The target was the DUF3077 domain-containing protein of Dyella monticola.

Target sequence: MNNVHDLINPPGYLLSQNCYEDLQTVRDKLQLMGQLTGNASTPGDSKAVLLLPRVLLGEFFLDLSGQLSRVLDAVEYYAEHAGELSKH

Starting minibinder sequence: MSKEELEELIRVLKFIRDELIKHKSEIDDDYDYIETSKDPPDPEEVKLERKGFNDFYDSVIEQIDKVLETLEKLN

Structure prediction before any mutation:
Amino acid sequence: MNNVHDLINPPGYLLSQNCYEDLQTVRDKLQLMGQLTGNASTPGDSKAVLLLPRVLLGEFFLDLSGQLSRVLDAVEYYAEHAGELSKH
Amino acid sequence: MSKEELEELIRVLKFIRDELIKHKSEIDDDYDYIETSKDPPDPEEVKLERKGFNDFYDSVIEQIDKVLETLEKLN
């Protein structure tokens, strides 16, 4: 891979559709749980015995979801660029 | 994706998995406290809620581990 032509044409790693969808599912599950736990404390019920203090848990899940989403958006950005070049 | 993007994805997934494992343990400790408290709430509802959280953590961690196994074979 020392050839300049090869550097201009680097093969990337291909993420299978199933793998990408699994990652999207993980992101969506974390986001949903963050919304559900955060919304469960919306009535001011952060001390509910049936639900642990939920604002911090909601923020925790949303933060993790956001970190994964940013990485997945970067992958999607590359696909959009490639799709734009070959889009018809 | 680039090698840098693959490495970052793996790093983020490992971070998320490790955080989930750690917080699952903290949640279990909280439920241990609740379940053994002097005047606990309805034991059936607490048990169901605890199981719901544990099942969620386990499901997501398992999905992450499967994806990590696939991604690390690429790397």

All structures and effects on binding described here were computed, and none was measured.

## Variant 1

E49→I/Y57→L/I64→T rendered the binder far less potent in prediction than the starting design, the first incumbent. Binder E49 had lain against target L50 and L51, hydrogen-bonding to the L51 backbone, while Y57 and I64 had touched target F61 and V26. The variant could not be placed reliably on the target, so its new contacts were unknown.

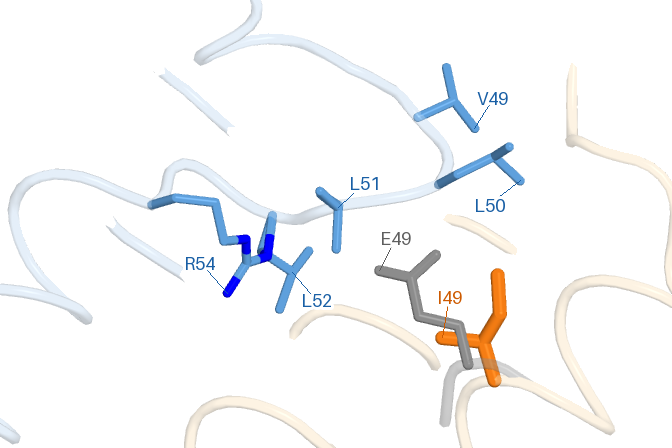
E49→I overlaid on the earlier pose near target L50 and L51, with the old side chain gray, the new one orange and target residues blue. Only one of the repeated predictions is pictured each time, with dashes for its possible hydrogen bonds; the text counts only contacts that most of the models share.

## Variant 2

F15→Y/E49→M was expected to weaken binding greatly. Binder F15 had rested on target L64 and Q67, and tyrosine added a hydroxyl to its ring, while methionine removed the charge at position 49. No dependable complex emerged, and the former contacts did not explain a loss this large.

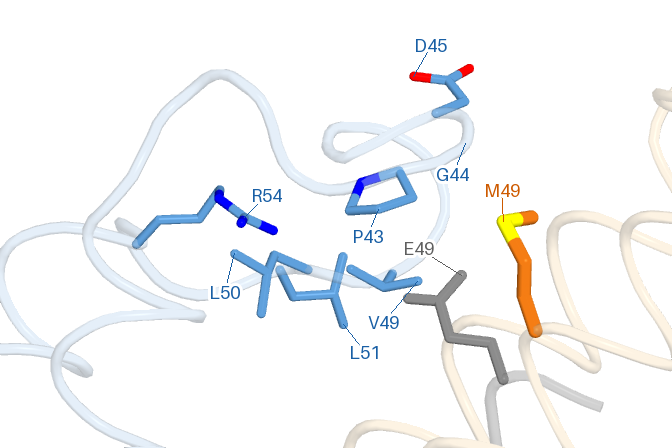
E49→M with target V49, L50 and L51.

## Variant 3

Applied to the incumbent, H23→N/Q63→L strongly disfavored predicted binding. Binder H23 had contacted target F60, and Q63 had met target V26 and hydrogen-bonded to K29. Leucine could not form that bond, but with the binding mode unresolved, neither mutation could be singled out.

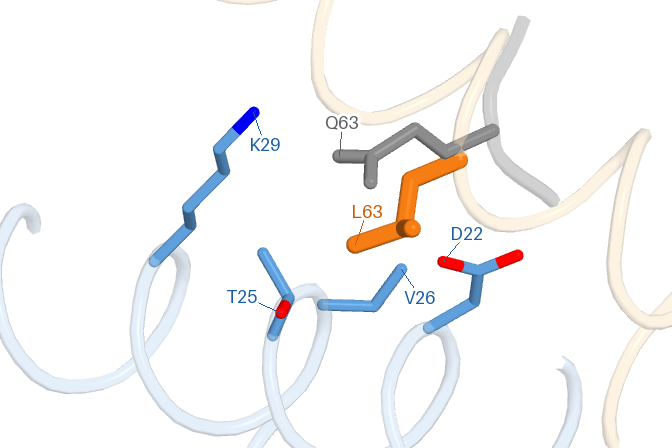
Q63→L overlaid on the earlier pose near target V26 and K29.

## Variant 4

Benchmarked against the incumbent, E49→Y/F56→Q ranked far lower for predicted binding and gave no credible pose. Binder F56, on the second helix, had been packed against target K29, L30, M33 and F61. Polar glutamine probably suited this largely hydrophobic patch poorly, although the tyrosine introduced beside target L50 and L51 confounded the comparison.

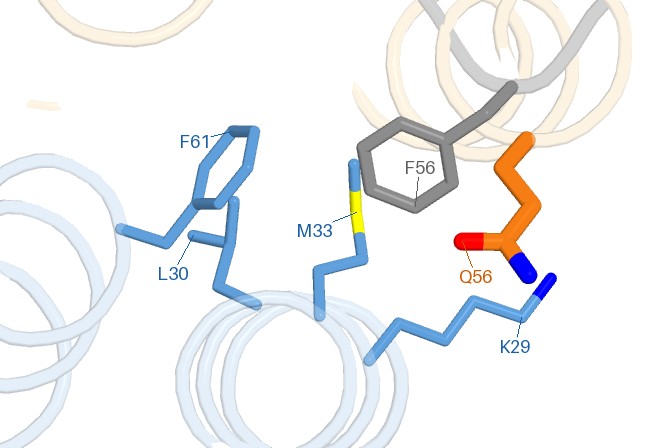
F56→Q with target K29, L30, M33 and F61.

## Variant 5

M1→I/E19→K/E49→Y made the binder much less potent in the model, with its position on the target left uncertain. Binder M1 had touched target Y13, L15 and V75 and shared a backbone hydrogen bond with Y13. E19 had lain along target F60 and L64, where lysine reversed its charge, and position 49 again lost its carboxylate. The individual effects were inseparable.

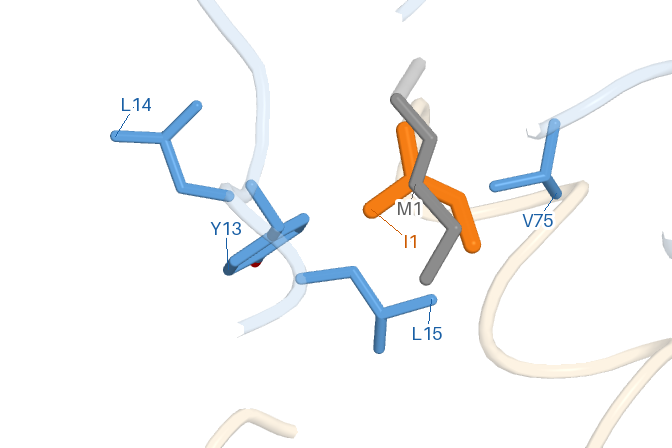
M1→I with target Y13, L15 and V75.

## Variant 6

E49→M/Q63→L was predicted to strengthen binding, and this variant became the incumbent. Binder L63 gave up glutamine's hydrogen bond to target K29 but packed against D22, T25 and V26. M49 lost the contacts with target L50 and L51 and merely grazed A48.

Broader nonpolar packing at position 63 was the likelier source of the gain, though it was not isolated. Both mutations had appeared in earlier unfavorable variants, so their effects evidently depended on the accompanying changes.

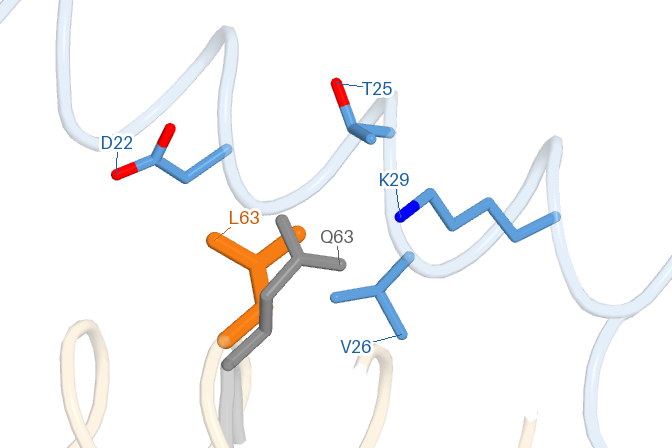
Q63→L with target D22, T25, V26 and K29.

## Variant 7

Introduced into the new incumbent, E19→L/D39→A heavily disfavored modelled binding. Leucine might have seemed a natural partner for target F60 and L64, which binder E19 had touched, and D39 lay in a loop without persistent target contact. The loss of a well-defined complex was therefore not explained by the contacts.

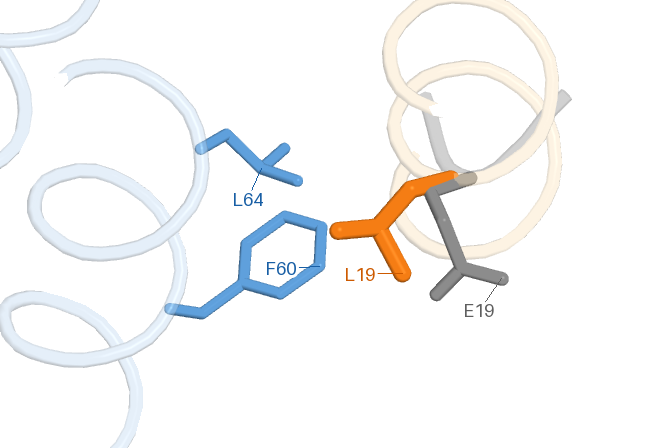
E19→L overlaid on the earlier pose near target F60 and L64.

## Variant 8

K66→R/V67→E ranked far below the incumbent for predicted binding, with no trustworthy pose. Binder K66 had formed a salt bridge with target D22, and V67 had packed against target D22 and L23. Arginine preserved the positive charge, so the more plausible liability was glutamate, which would have placed a negative charge beside an aspartate and a leucine.

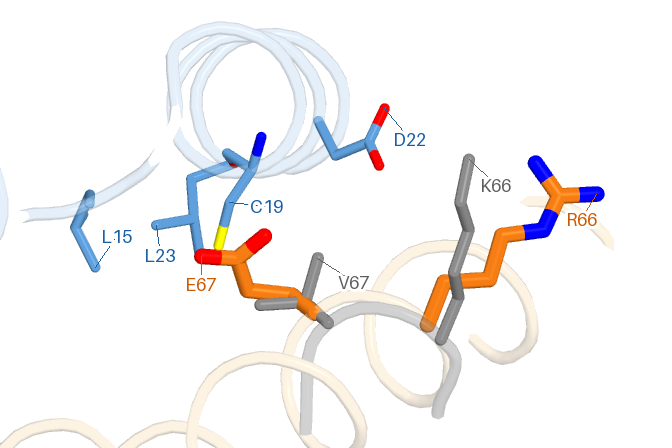
K66→R/V67→E overlaid on the earlier pose near target D22 and L23.

## Variant 9

L20→F/L74→A rendered the binder far less potent by prediction and left its placement unresolved. Binder L20 had sat among target L30, F60 and L64, where a rigid aromatic ring may have been too bulky. Near the binder's C-terminus, alanine would also have shortened the side chain that reached target Y13.

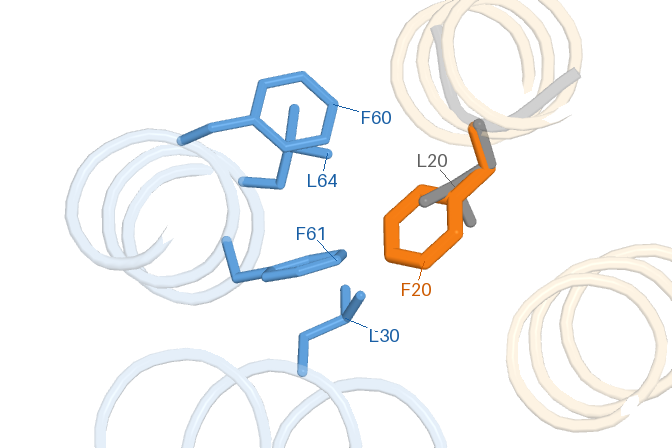
L20→F overlaid on the earlier pose near target L30, F60 and L64.

## Variant 10

H23→A/M49→E/L63→H was expected to weaken binding severely. No reliable complex was obtained. Alanine removed the ring that had met target F60, glutamate restored the starting residue at position 49, and histidine replaced the leucine lying on target D22, T25 and V26. Poorer packing at either helical contact could have contributed.

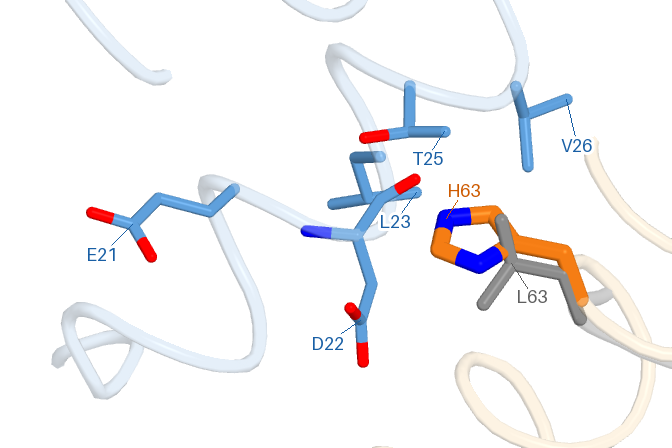
L63→H overlaid on the earlier pose near target D22, T25 and V26.

## Variant 11

Applied to the incumbent, E45→Q/L63→Y/L71→M sharply disfavored computed binding and yielded no convincing pose. Binder E45 had hydrogen-bonded to target S46, and L71 had touched target C19. Both replacements were fairly conservative, which suggested, without proving, that the large tyrosine at position 63 fitted badly against target T25 and V26.

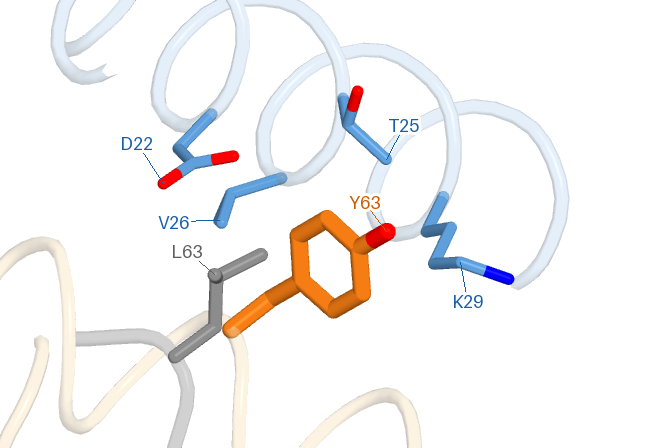
L63→Y with target D22, T25, V26 and K29.

## Variant 12

Against the incumbent, Y57→M/L71→N ranked far lower for predicted binding. Binder M57 still reached target F61, but polar N71 no longer held the contact with target C19. Elsewhere, binder L9, I27 and D30 gained contacts with target L15, L57 and P53, respectively, while M1, L13 and I34 lost theirs with target L15, L68 and L51. The mutations appeared to have unsettled packing well beyond their own sites.

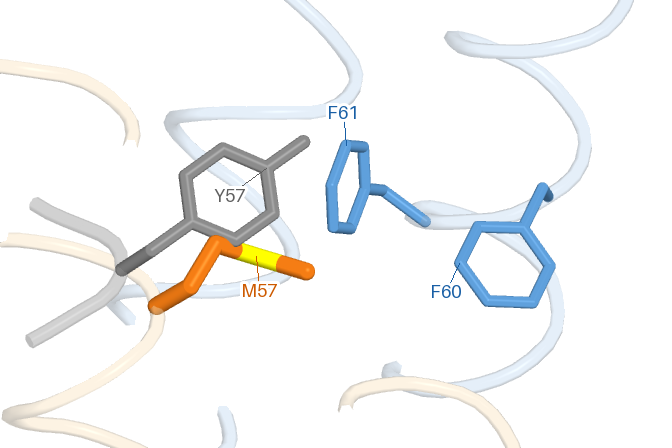
Y57→M with target F60 and F61.

## Variant 13

L9→F/F56→Q/I64→V left the binder much less potent in the model and without a dependable pose. Phenylalanine enlarged a side chain that had fitted against target L23 and V71, valine shortened one touching target V26, and glutamine again removed the ring beside target M33 and F61. Packing may thus have suffered on both helices.

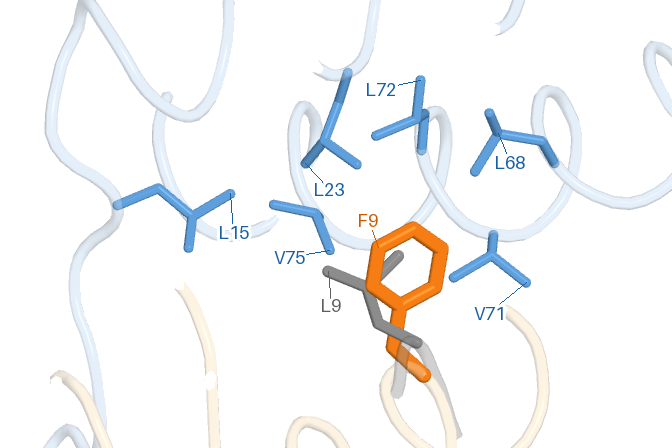
L9→F overlaid on the earlier pose near target L23 and V71.

## Variant 14

P41→L/M49→I was predicted to leave binding essentially unchanged, and the incumbent was retained. Binder P41, in the loop between the helices, had only brushed target K47 and A48, whereas L41 packed against target L51. I49 settled more closely on target A48 than methionine had. These added contacts brought no evident benefit, suggesting a tolerant edge of the interface.

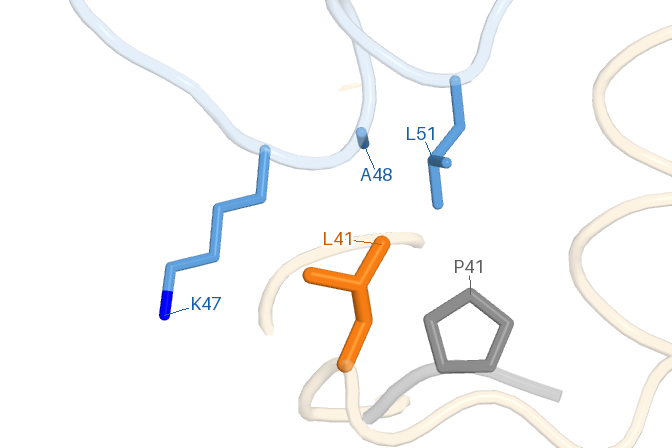
P41→L with target K47, A48 and L51.

## Variant 15

Applied to the incumbent, M1→T/E19→V strongly disfavored predicted binding, and the complex was poorly defined. Threonine offered less nonpolar surface than binder M1 had presented to target Y13, L15 and V75. Valine, which is short and β-branched, may have reached target F60 and L64 less well than E19 or destabilized the first helix.

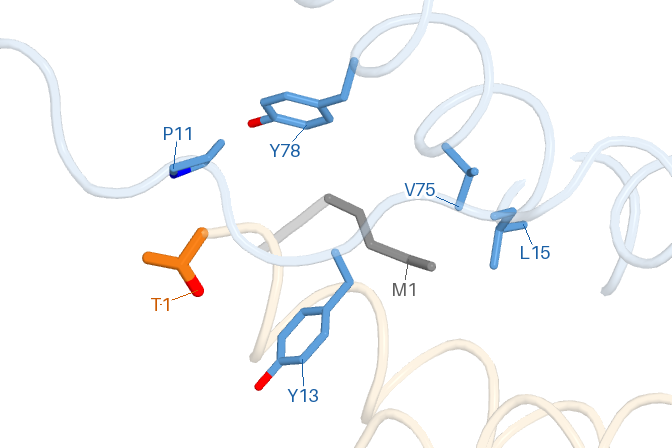
M1→T overlaid on the earlier pose near target Y13, L15 and V75.

## Variant 16

V12→L/E45→W/F56→A ranked far behind the incumbent for modelled binding. Binder A56 kept none of phenylalanine's contacts with target K29, L30, M33 and F61, although neighboring Y57 now reached M33. L12 stayed on target Q67 but exchanged V71 for L68, and W45 traded the hydrogen bond to target S46 for a glancing contact with A48.

Binder L13, F15 and E19 also lost contact with target L68, Q67 and L64, respectively. Vacating the patch at position 56 was probably costly, and the larger L12 may have displaced the first helix.

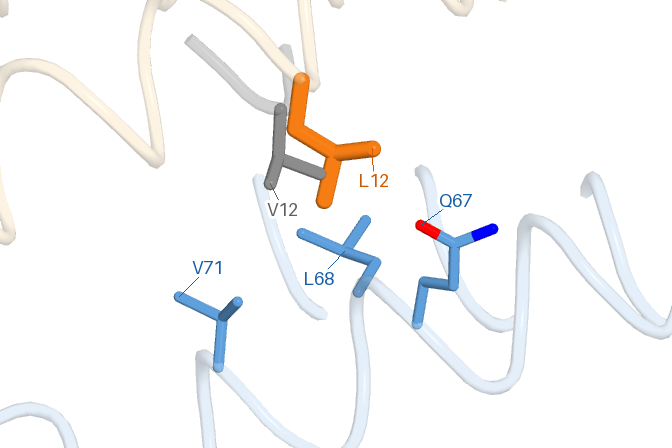
V12→L with target Q67, L68 and V71.

## Variant 17

I16→S/E19→R/P41→Y rendered the binder far less potent in prediction, with no reliable placement. Binder I16 and E19 had both rested on target L64, and serine would have withdrawn much of that hydrophobic cover. Arginine reversed the charge next to target F60, while tyrosine added bulk near target K47 and A48. Their shares of the loss were unknown.

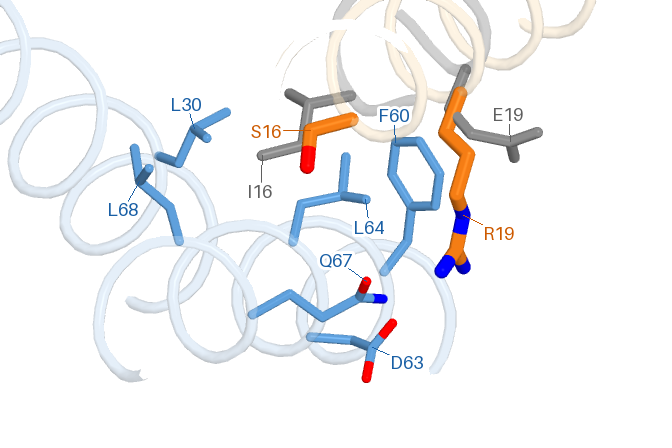
I16→S/E19→R overlaid on the earlier pose near target F60 and L64.

## Variant 18

Y57→M/V60→A was expected to weaken binding greatly, and no credible pose was found. Binder Y57 and V60 had packed against target F61 and K29, both of which also touched binder F56. Shrinking the two side chains together may have loosened this cluster.

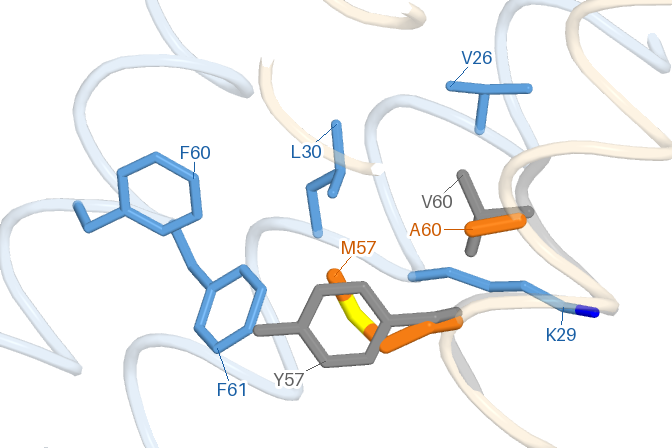
Y57→M/V60→A overlaid on the earlier pose near target K29 and F61.

## Variant 19

Applied to the incumbent, F15→Y/H23→N/S59→D favored predicted binding, and all three mutations were carried forward. Binder Y15 remained on target L64 and Q67, and N23 remained on target F60. D59 lost serine's hydrogen bond to target K29 and formed no lasting contact, while I27 gained one with target L57. Aspartate may have offered a longer-range attraction to K29, but the contacts did not clearly account for the improvement.

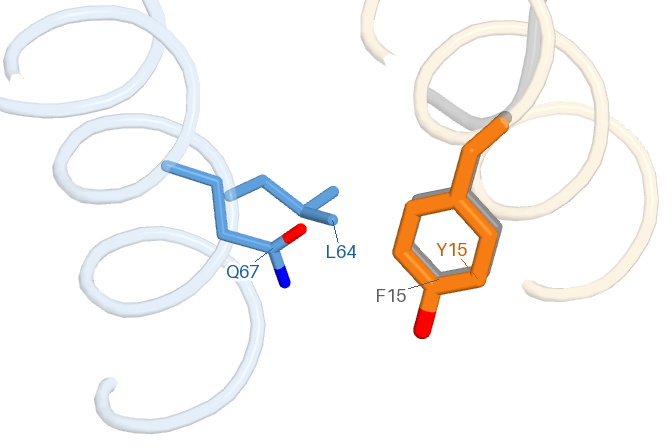
F15→Y with target L64 and Q67.

## Final design and target preferences

The best design overall carried F15→Y/H23→N/E49→M/S59→D/Q63→L. It ranked far above the starting design for predicted binding, and its interface was modelled with confidence.

Final sequence: MSKEELEELIRVLKYIRDELIKNKSEIDDDYDYIETSKDPPDPEEVKLMRKGFNDFYDDVIELIDKVLETLEKLN

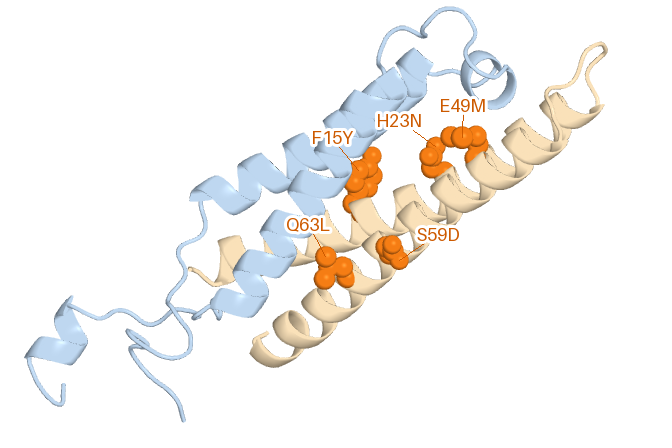
The final complex, with the target pale blue, the binder pale orange and side chains differing from the start as orange spheres.

The predictions favored two helices presenting closely fitted, mostly hydrophobic side chains. On the first, binder L9, V12, L13, I16 and L20 covered target L23, L30, F60, F61, L64, L68 and V71. On the second, they favored aromatic F56 and Y57 near target F61, leucine at position 63 against target T25 and V26, and aliphatic V60, I64, V67 and L71 along the target helix running from C19 to K29.

Polar residues completed the modelled interface, with binder K66 and D39 forming salt bridges to target D22 and K47, and E45 hydrogen-bonding to target S46. Tyrosine at position 15 and asparagine at position 23 were accommodated, and positions 41 and 49 tolerated aliphatic alternatives.

The predictions argued against small or polar residues at position 56, bulky rings at 9, 20 or 63, a negative charge at 67, and replacement of M1, E19 or Y57. Because no mutation was tested alone, and four of the five retained had also appeared in strongly disfavored variants, these preferences were best read as properties of combinations.